The target is a lipoprotein from Algoriphagus.

Target sequence: MKINYLVAFATMLVFSFSCQEKENPIQACGVENPVANLTWLNERVEELESTEFGRNYSYISEVLYQGQTLFMEGNCCPNCNSVFTYYDCQGNLFEDEIASTEVTENKLIWKSESSLCTVGE

Starting minibinder sequence: GKKVKRYALVMIPKEKDEENTIDFEGRPGLMAYLPTAQKDGETEEEVVQKLAKRFLKIMKRRGYNTENVELYYKKEKEDEFKKFKLKQ

A model of the two together, with the target as the first chain:
């Protein structure tokens, strides 16, 4: 009995496991165009569009924090102190304190057509 | 629902900071807009207390003296600020 058959069989099993990809946490939201396709976020954007402050200064980004997708609401108000708010995929306030320097993969997903912000340009 | 609301909060700083303040009824005010998710059954007062604690923590981290400061808030769409006190 030759050891080569056992080695070849084990190699094929290892190759099968190597083809498995881990789910990317960003894919956990599973939604393209989240402003259109996440109901809570669509409603938030409509609320922001309904005010002069929201149209001029507000924006929303999709970000990665510790492997988790979050949505970051910010503003470019020139005389305001900047404060970011983070939401999970379900629209719940992400209650942990987040240093903005620990946030990665920032992708602007919304600002108004009339926005005065330069984010995303 | 868990609709997110935005509030403006103002603290009256104890020391002048002309570059970071607004004119707030003739006094310098440090203002920020803070969005929040109001939970079912949460009152406006409860939401504002949470936002105020977060706001003051941020201002303290940025170097402001936040002890016993005057605080004001309004909803984003309202014109007038209301004075309030931080509980605790």
């Amino acid at each position: 009995m030759k050891i080569n058959y056992l080695v070849a069989f084990a190699t094929m099993l290892v190759f099968s496991f190597s083809c498995q990809e881990k789910e990317n946490p960003i894919q956990a939201c599973g939604v393209e165009n989240p402003v259109a396709n996440l109901t809570w976020l669509n409603e938030r954007v409509e609320e922001l569009e309904s005010t002069e402050f929201g149209r001029n200064y507000s924006y929303i980004s999709e970000v990665l924090y510790q492997g988790q997708t979050l949505f970051m609401e910010g503003n470019c108000c020139p005389n305001c102190n900047s404060v970011f708010t983070y939401y999970d995929c379900q629209g719940n306030l992400f209650e942990d304190e987040i240093a903005s320097t620990e946030v990665t993969e920032n992708k602007l997903i919304w600002k108004s057509e009339s926005s005065l912000c330069t984010v995303g340009e | 629902g868990k609709k997110v609301k935005r509030y403006a909060l103002v603290m009256i700083p104890k020391e002048k900071d002309e570059e970071n303040t607004i004119d707030f009824e003739g006094r310098p005010g440090l203002m920020a807009y803070l969005p929040t998710a109001q939970k079912d059954g949460e009152t406006e007062e409860e939401v504002v207390q949470k936002l105020a604690k977060r706001f003051l923590k941020i201002m303290k981290r940025r170097g402001y003296n936040t002890e016993n400061v005057e605080l004001y808030y309004k909803k984003e769409k309202e014109d007038e600020f209301k004075k309030f006190k931080l509980k605790q």

None of these binders was made or assayed, and all structures and effects on binding are computed predictions.

## Mutant 1: Arg61→Glu

Arg61→Glu, in the binder's first helix, scored above the starting design. The starting sequence could not be placed reliably on the target, whereas the mutant adopted a defined pose. Glu61 itself made no persistent contact with the target, so no direct interaction accounted for the gain. This mutant became the working design.

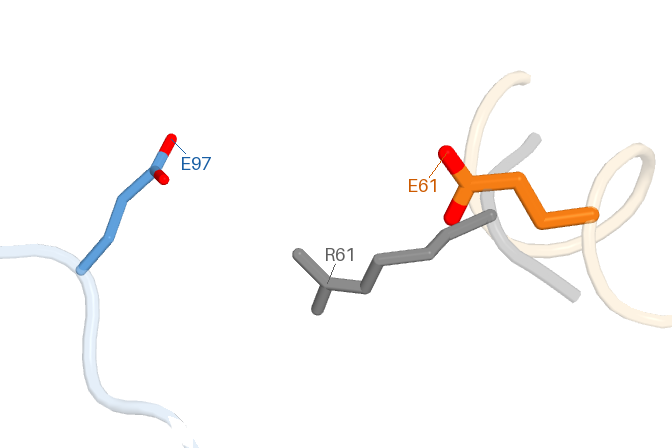
Arg61→Glu near target Glu97, with the old side chain in gray, the new one in orange and target residues in blue. Here and below, any dashes link polar atoms that lie close in one sampled model; the discussion ignores those that don't recur across predictions.

## Mutant 2: Leu34→Tyr

Leu34→Tyr, in the binder's third strand, was predicted to destabilize the complex severely. Leu34 had only grazed target Val83, yet with tyrosine there was no longer a reliable pose. So light a contact explained little, although the larger, more polar ring may have disturbed the strand's own packing. Leucine was retained.

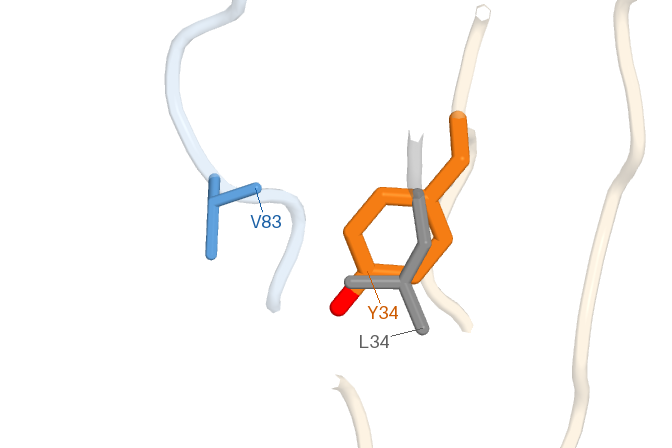
Leu34→Tyr beside target Val83.

## Mutant 3: Glu76→Leu

The binder loop substitution Glu76→Leu scored far below the working design. Glu76 had formed a salt bridge with target Arg44, while also lying near the like-charged target Glu73. Leucine removed both the attraction and the possible repulsion, and the binder lost its defined placement. The salt bridge was apparently worth more than the repulsion cost, and glutamate stayed.

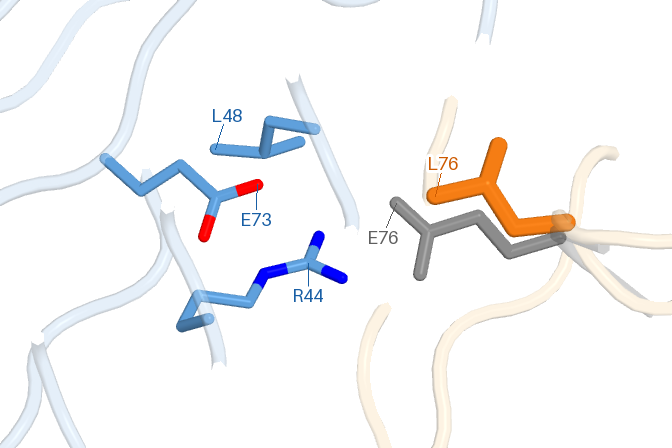
Glu76→Leu, overlaid on the earlier design's pose, with target Arg44, Leu48 and Glu73.

## Mutant 4: Ala32→Gln

Ala32→Gln, in the third strand, was computed to be unfavorable. The methyl group of Ala32 had rested against target Asn81, and the glutamine mutant could not be positioned with confidence. A long polar side chain probably did not fit where the strand approached this target loop so closely. The substitution was discarded.

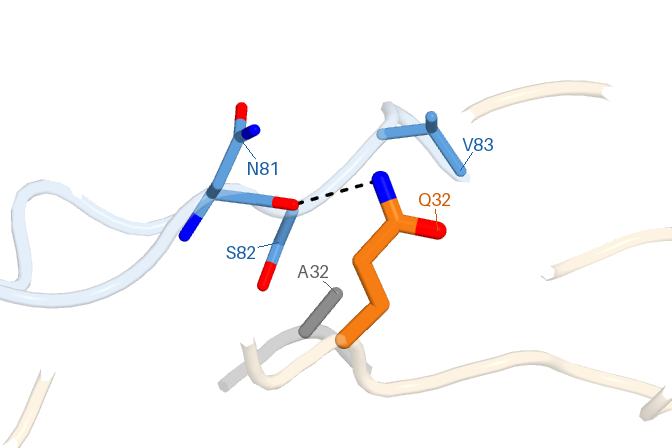
Ala32→Gln with target Asn81, Ser82 and Val83.

## Mutant 5: Leu30→Phe

Leu30→Phe, in the same strand, left the score essentially unchanged. Both side chains merely brushed target Asn81. The position seemed to have room for an aromatic ring but nothing more for it to pack against, and Leu30 was kept.

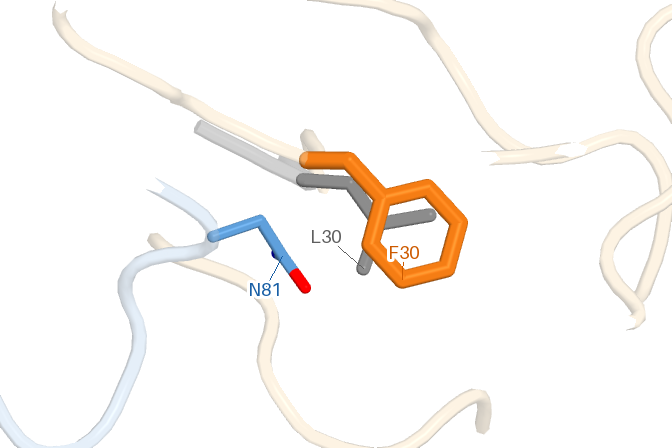
Leu30→Phe beside target Asn81.

## Mutant 6: Thr36→Val

Further along the third strand, Thr36→Val was computed to be neutral. Valine resembles threonine in shape but lacks its hydroxyl, and each made only slight contact with target Leu93. Elsewhere, binder Arg62 moved its hydrogen bond from the backbone of target Asn81 to that of Ser82, and the backbone of binder Tyr33 lost its bond to Ser82. The working design was unchanged.

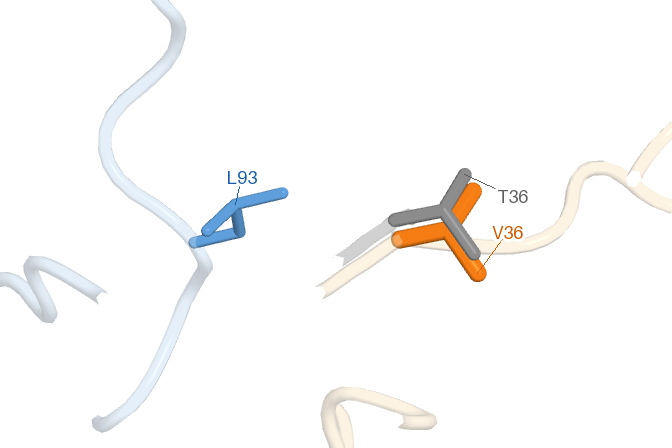
Thr36→Val beside target Leu93.

## Mutant 7: Arg62→Leu

With Arg62→Leu, in the first helix, the binder was predicted to bind much more weakly. Arg62 had donated a hydrogen bond to the backbone of target Asn81. Leucine is shorter and has no side-chain donor, and the mutant had no dependable pose. This suggested that arginine helped fasten the helix to the target loop, and it was retained.

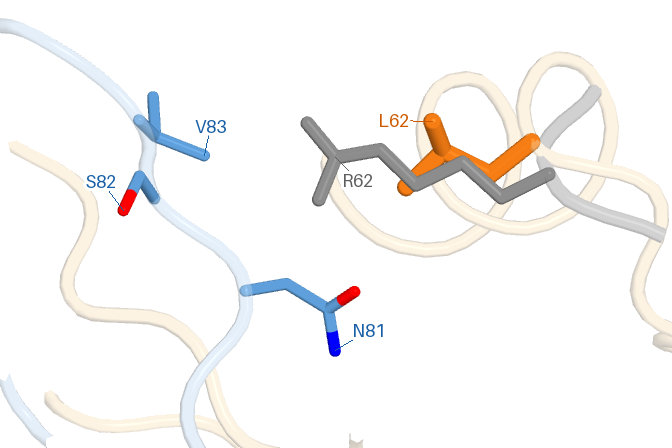
Arg62→Leu with target Asn81, Ser82 and Val83.

## Mutant 8: Gly1→Tyr

Gly1→Tyr, at the binder's amino terminus, scored about level with the working design. Glycine had scarcely reached target Asn92, whereas tyrosine lay against target Trp40, Glu43, Arg44 and Tyr87 and formed a main-chain hydrogen bond with Gly91. Binder Glu76 was no longer close to target Glu73, and the bonds of binder Arg62 and Tyr33 changed as in mutant 6. The added contacts brought no net benefit, perhaps because ordering a flexible terminus has its own cost. Gly1 remained.

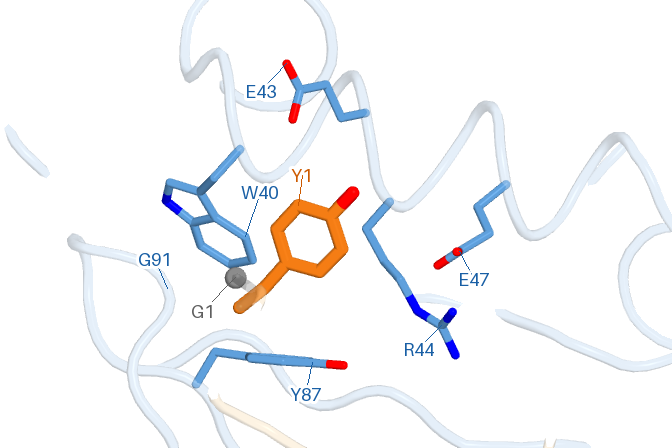
Gly1→Tyr with target Trp40, Glu43, Arg44, Tyr87 and Gly91.

## Mutant 9: Glu76→Trp

The Glu76→Trp mutant was inferior by the score. An indole ring can stack against arginine, but it cannot reproduce the salt bridge that Glu76 made with target Arg44, and no reliable pose emerged. As with leucine, a nonpolar surface seemed a poor replacement for a carboxylate in this loop. Glu76 was kept.

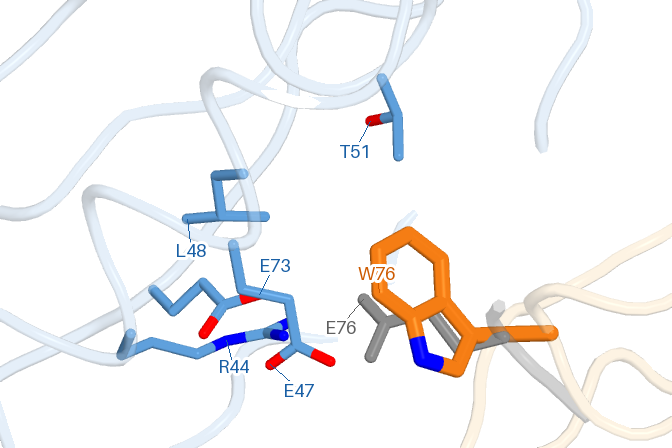
Glu76→Trp with target Arg44, Glu47, Leu48, Thr51 and Glu73.

## Mutant 10: Arg62→Gln

Arg62→Gln scored below the working design. Glutamine made only glancing contact with target Asn81 and Ser82, without arginine's hydrogen bond to the Asn81 backbone. The backbones of binder Asn20 and Tyr33 also lost their bonds to target Asn81 and Ser82, respectively. Polarity alone was evidently insufficient, probably because the amide lacked arginine's reach and charge. The mutant was set aside.

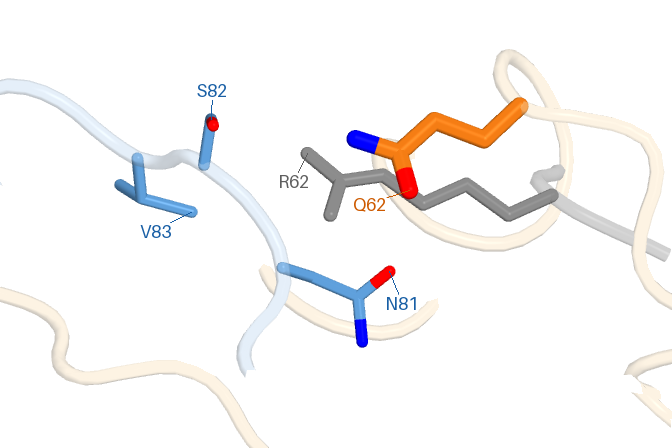
Arg62→Gln with target Asn81, Ser82 and Val83.

## Mutant 11: Met31→Glu

Met31→Glu, in the third strand, had no appreciable effect on the score. Residue 31 bonded to target Asn81 backbone to backbone, and that hydrogen bond survived the change from a hydrophobic side chain to a charged one. Binder Arg62 again switched to target Ser82, with which binder Tyr33 lost its bond. The position appeared to contribute mainly through its backbone, and methionine stayed.

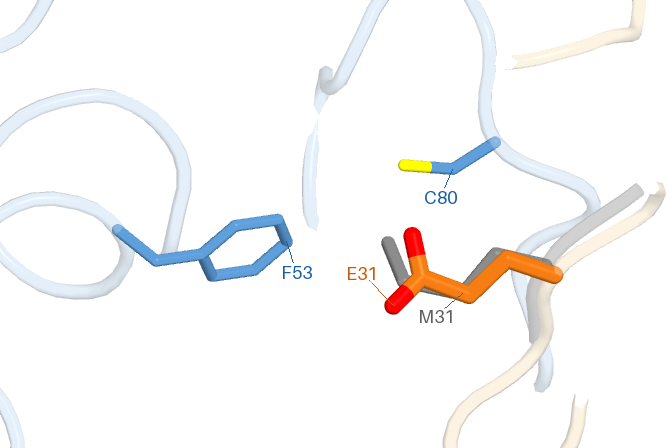
Met31→Glu with target Phe53 and Cys80.

## Mutant 12: Gln38→Glu

Gln38→Glu, in the loop after the third strand, was predicted to stabilize the complex. Neither residue made lasting contact with the target. Binder Arg62 shifted from the backbone of target Asn81 to that of Ser82, and binder Tyr33 lost its bond to Ser82, but the same rearrangement had accompanied neutral substitutions. The contacts therefore left the improvement unexplained. Glu38 joined Glu61 in the working design.

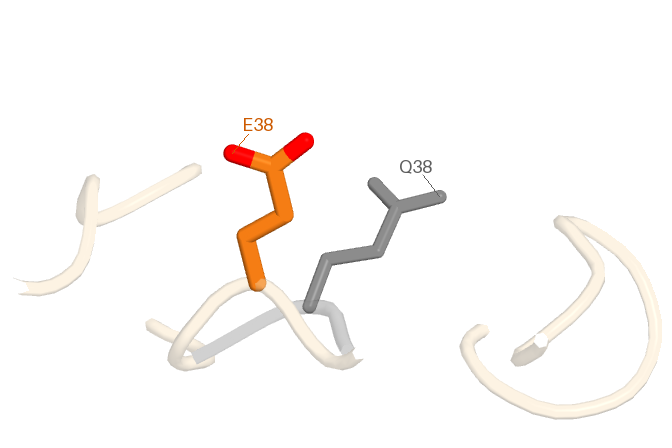
Gln38→Glu, with no target residue near enough to be drawn.

## Mutant 13: Met59→Lys

Met59→Lys, in the first helix, was computed to be strongly unfavorable. Methionine had packed against target Asn81, which lysine hardly reached. Binder Ile58 lost its packing on target Val83, binder Asn20 its bond to target Asn81, and binder Arg62 its bond to the target Ser82 backbone. New hydrogen bonds from binder Thr21, Tyr33 and Arg62 to target Asn79, Ser82 and Asn81, respectively, did not compensate. A charge in this packing position probably unseated the helix, and Met59 was retained.

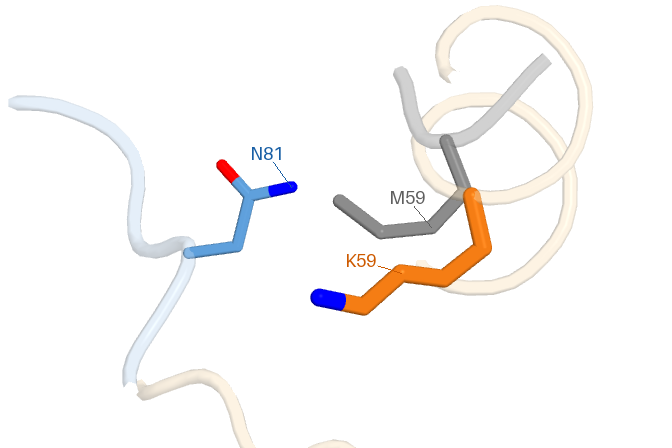
Met59→Lys beside target Asn81.

## Mutant 14: Arg6→Gln

Arg6→Gln, in the binder's first strand, was far inferior by the score. Despite lying near the positive target Arg44, Arg6 had made a salt bridge with target Glu73 and a hydrogen bond with Thr85. Glutamine only skimmed target Arg44, Phe53, Ser58 and Glu73. Binder Val4 and Pro35 also stopped packing on target Leu93, and binder Lys77 lost its salt bridge with target Glu47. The spread of these losses suggested that the long arginine side chain held this side of the interface in place. It was kept.

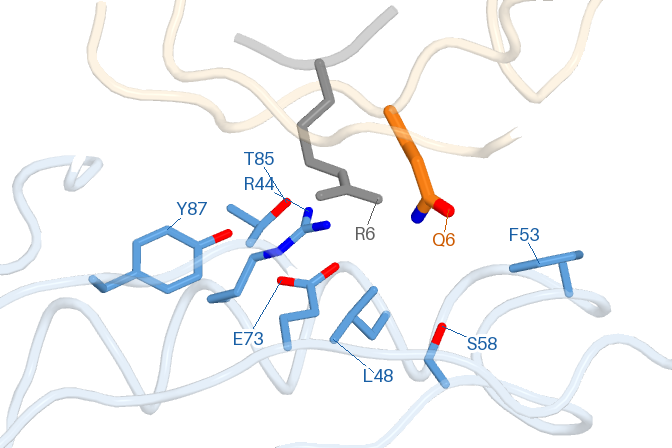
Arg6→Gln with target Arg44, Phe53, Ser58, Glu73, Thr85 and Tyr87.

## Mutant 15: Glu76→Asp

Glu76→Asp was predicted to weaken binding greatly. Glu76 had paired with target Arg44 while lying near target Glu47 and Glu73. Aspartate preserved the charge but was one methylene shorter, and the mutant had no well-defined pose. Together with the leucine and tryptophan results, this implied that the site needed both a negative charge and the length to deliver it to Arg44. Glutamate again stayed.

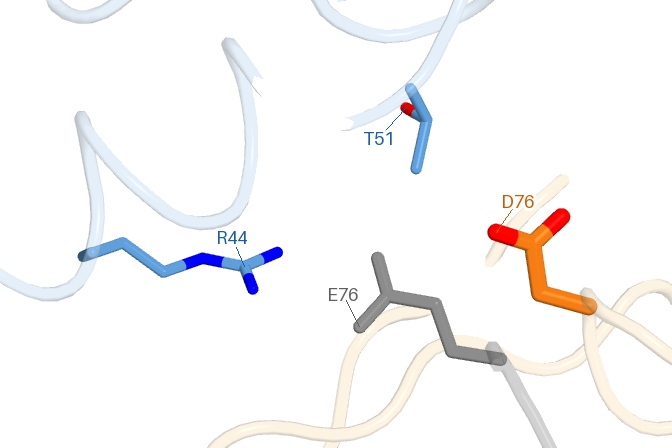
Glu76→Asp with target Arg44 and Thr51.

## Mutant 16: Pro35→Ala

The third-strand substitution Pro35→Ala was superior by the score. Proline had packed on target Thr85 and Leu93, whereas alanine touched these and Glu95 only lightly. Binder Ala32 now packed on target Val83. Binder Arg6 gave up its interactions with target Glu73 and Thr85, instead lying against Arg44 and hydrogen bonding to Tyr87. Proline restricts the backbone and lacks an amide hydrogen, so its removal may have let the strand settle more comfortably. Ala35 was carried forward.

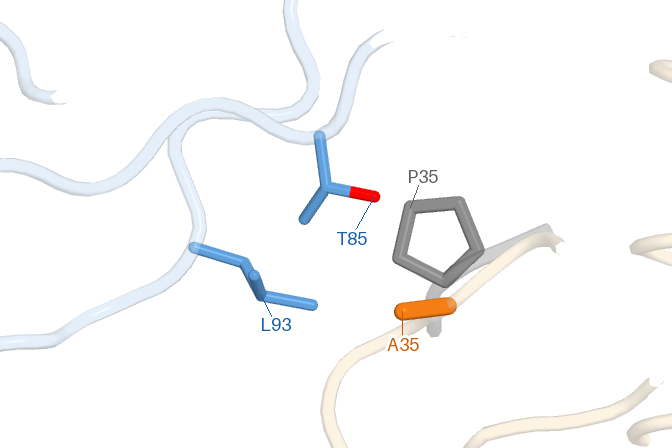
Pro35→Ala with target Thr85 and Leu93.

## Mutant 17: Asp17→Glu

Asp17→Glu, in a binder loop, gave a mutant predicted to bind more tightly. Neither acid contacted the target consistently, but the nearby chain rearranged. Binder Ile22 gained a main-chain hydrogen bond with target Asn79, binder Arg62 added bonds to the backbone and side chain of target Asn81, and binder Asn20 lost its bond to Asn81. The benefit was presumably indirect, perhaps through the shape of the loop. Glu17 entered the working design.

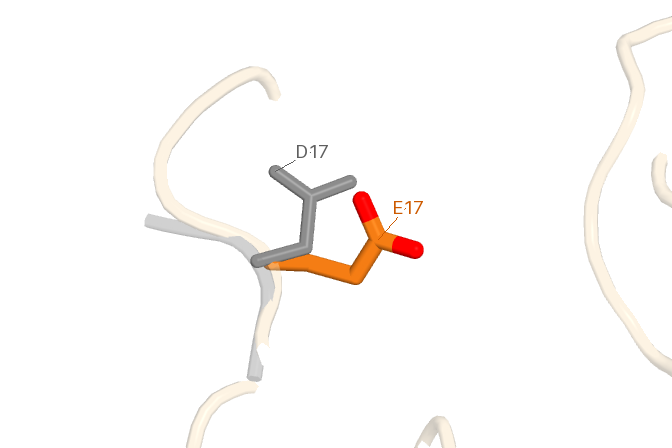
Asp17→Glu, with no target residue within the close-up's range.

## Mutant 18: Arg54→Lys

Arg54→Lys, in the first helix, scored much the same as the working design. Arginine had formed a salt bridge with target Glu95, whereas lysine had no stable partner on the target. Meanwhile, binder Arg6 gained a salt bridge with target Glu47, and binder Ala35 packed on target Leu93. Either these gains offset the loss or the original bridge contributed little. Arg54 remained.

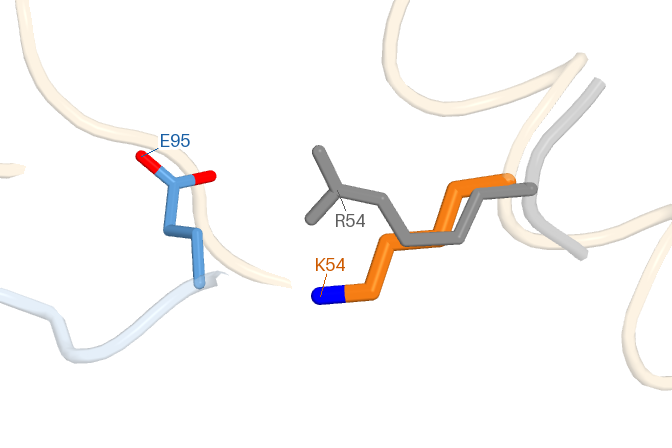
Arg54→Lys beside target Glu95.

## Mutant 19: Arg62→His

Arg62→His was predicted to destabilize the complex. Arg62 had bonded to the backbones of target Asn81 and Ser82 and to the Asn81 side chain, but histidine just grazed Ser82. Binder Lys2, Ile22 and Tyr64 lost hydrogen bonds to target Asn92, Asn79 and Asn81, respectively. New contacts with target Asn81 from binder Asn20, Met31 and Ala32 did not make up the difference. Like leucine and glutamine, histidine apparently could not replace a long, charged side chain with several donors, and arginine was retained.

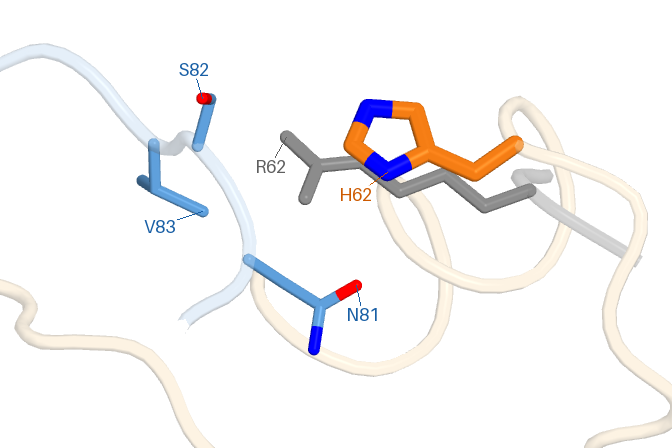
Arg62→His with target Asn81, Ser82 and Val83.

## The final design and the target's preferences

The best design overall was mutant 17, which combined Asp17→Glu, Pro35→Ala, Gln38→Glu and Arg61→Glu. It scored far above the starting design and had a confidently predicted interface.

Final sequence: GKKVKRYALVMIPKEKEEENTIDFEGRPGLMAYLATAEKDGETEEEVVQKLAKRFLKIMKERGYNTENVELYYKKEKEDEFKKFKLKQ

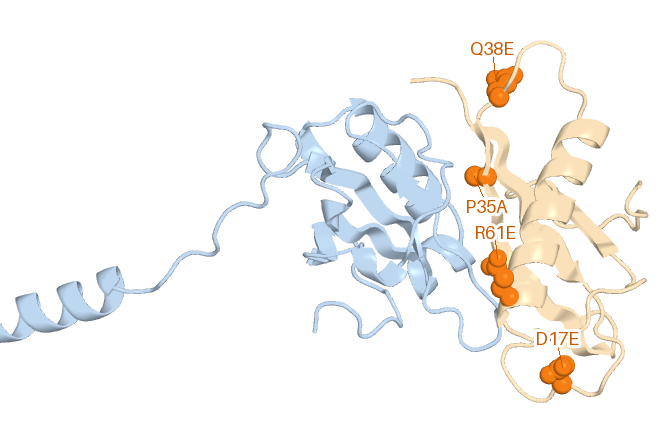
The final complex, with the target in pale blue, the binder in pale orange and the side chains that differ from the start as orange spheres.

The predictions favored a binder that held the target loop from Asn79 to Val83 with hydrogen bonds and close packing. Binder Thr21 and Ile22 paired with the backbone of target Asn79, and binder Met31 with that of Asn81. Around these bonds, the preferred binder residues were arginine at 62, an uncharged packing residue such as methionine at 59, and a small alanine at 32. Binder Leu30 and Tyr64 also engaged target Asn81, while binder Ile58 packed on target Val83.

Around target Arg44, the predictions favored arginine at binder position 6 and a full-length glutamate at 76. Supporting contacts joined binder Val4 to target Leu93, Tyr33 to target Phe53, Lys77 to target Glu47, Lys57 to target Glu97, and Thr36, Ala37 and Arg54 to target Glu95. Alanine was preferred to proline at binder position 35. Glutamates at 17, 38 and 61 were also favored, although none made an attractive contact with the target and Glu61 ended near the like-charged target Glu97.

The changes to avoid, by these predictions, were shortening or neutralizing binder Arg6, Arg62 or Glu76, placing a charge at 59, and adding bulk at 32 or 34. Aromatic rings at binder positions 1 and 30 were tolerated but offered no computed advantage.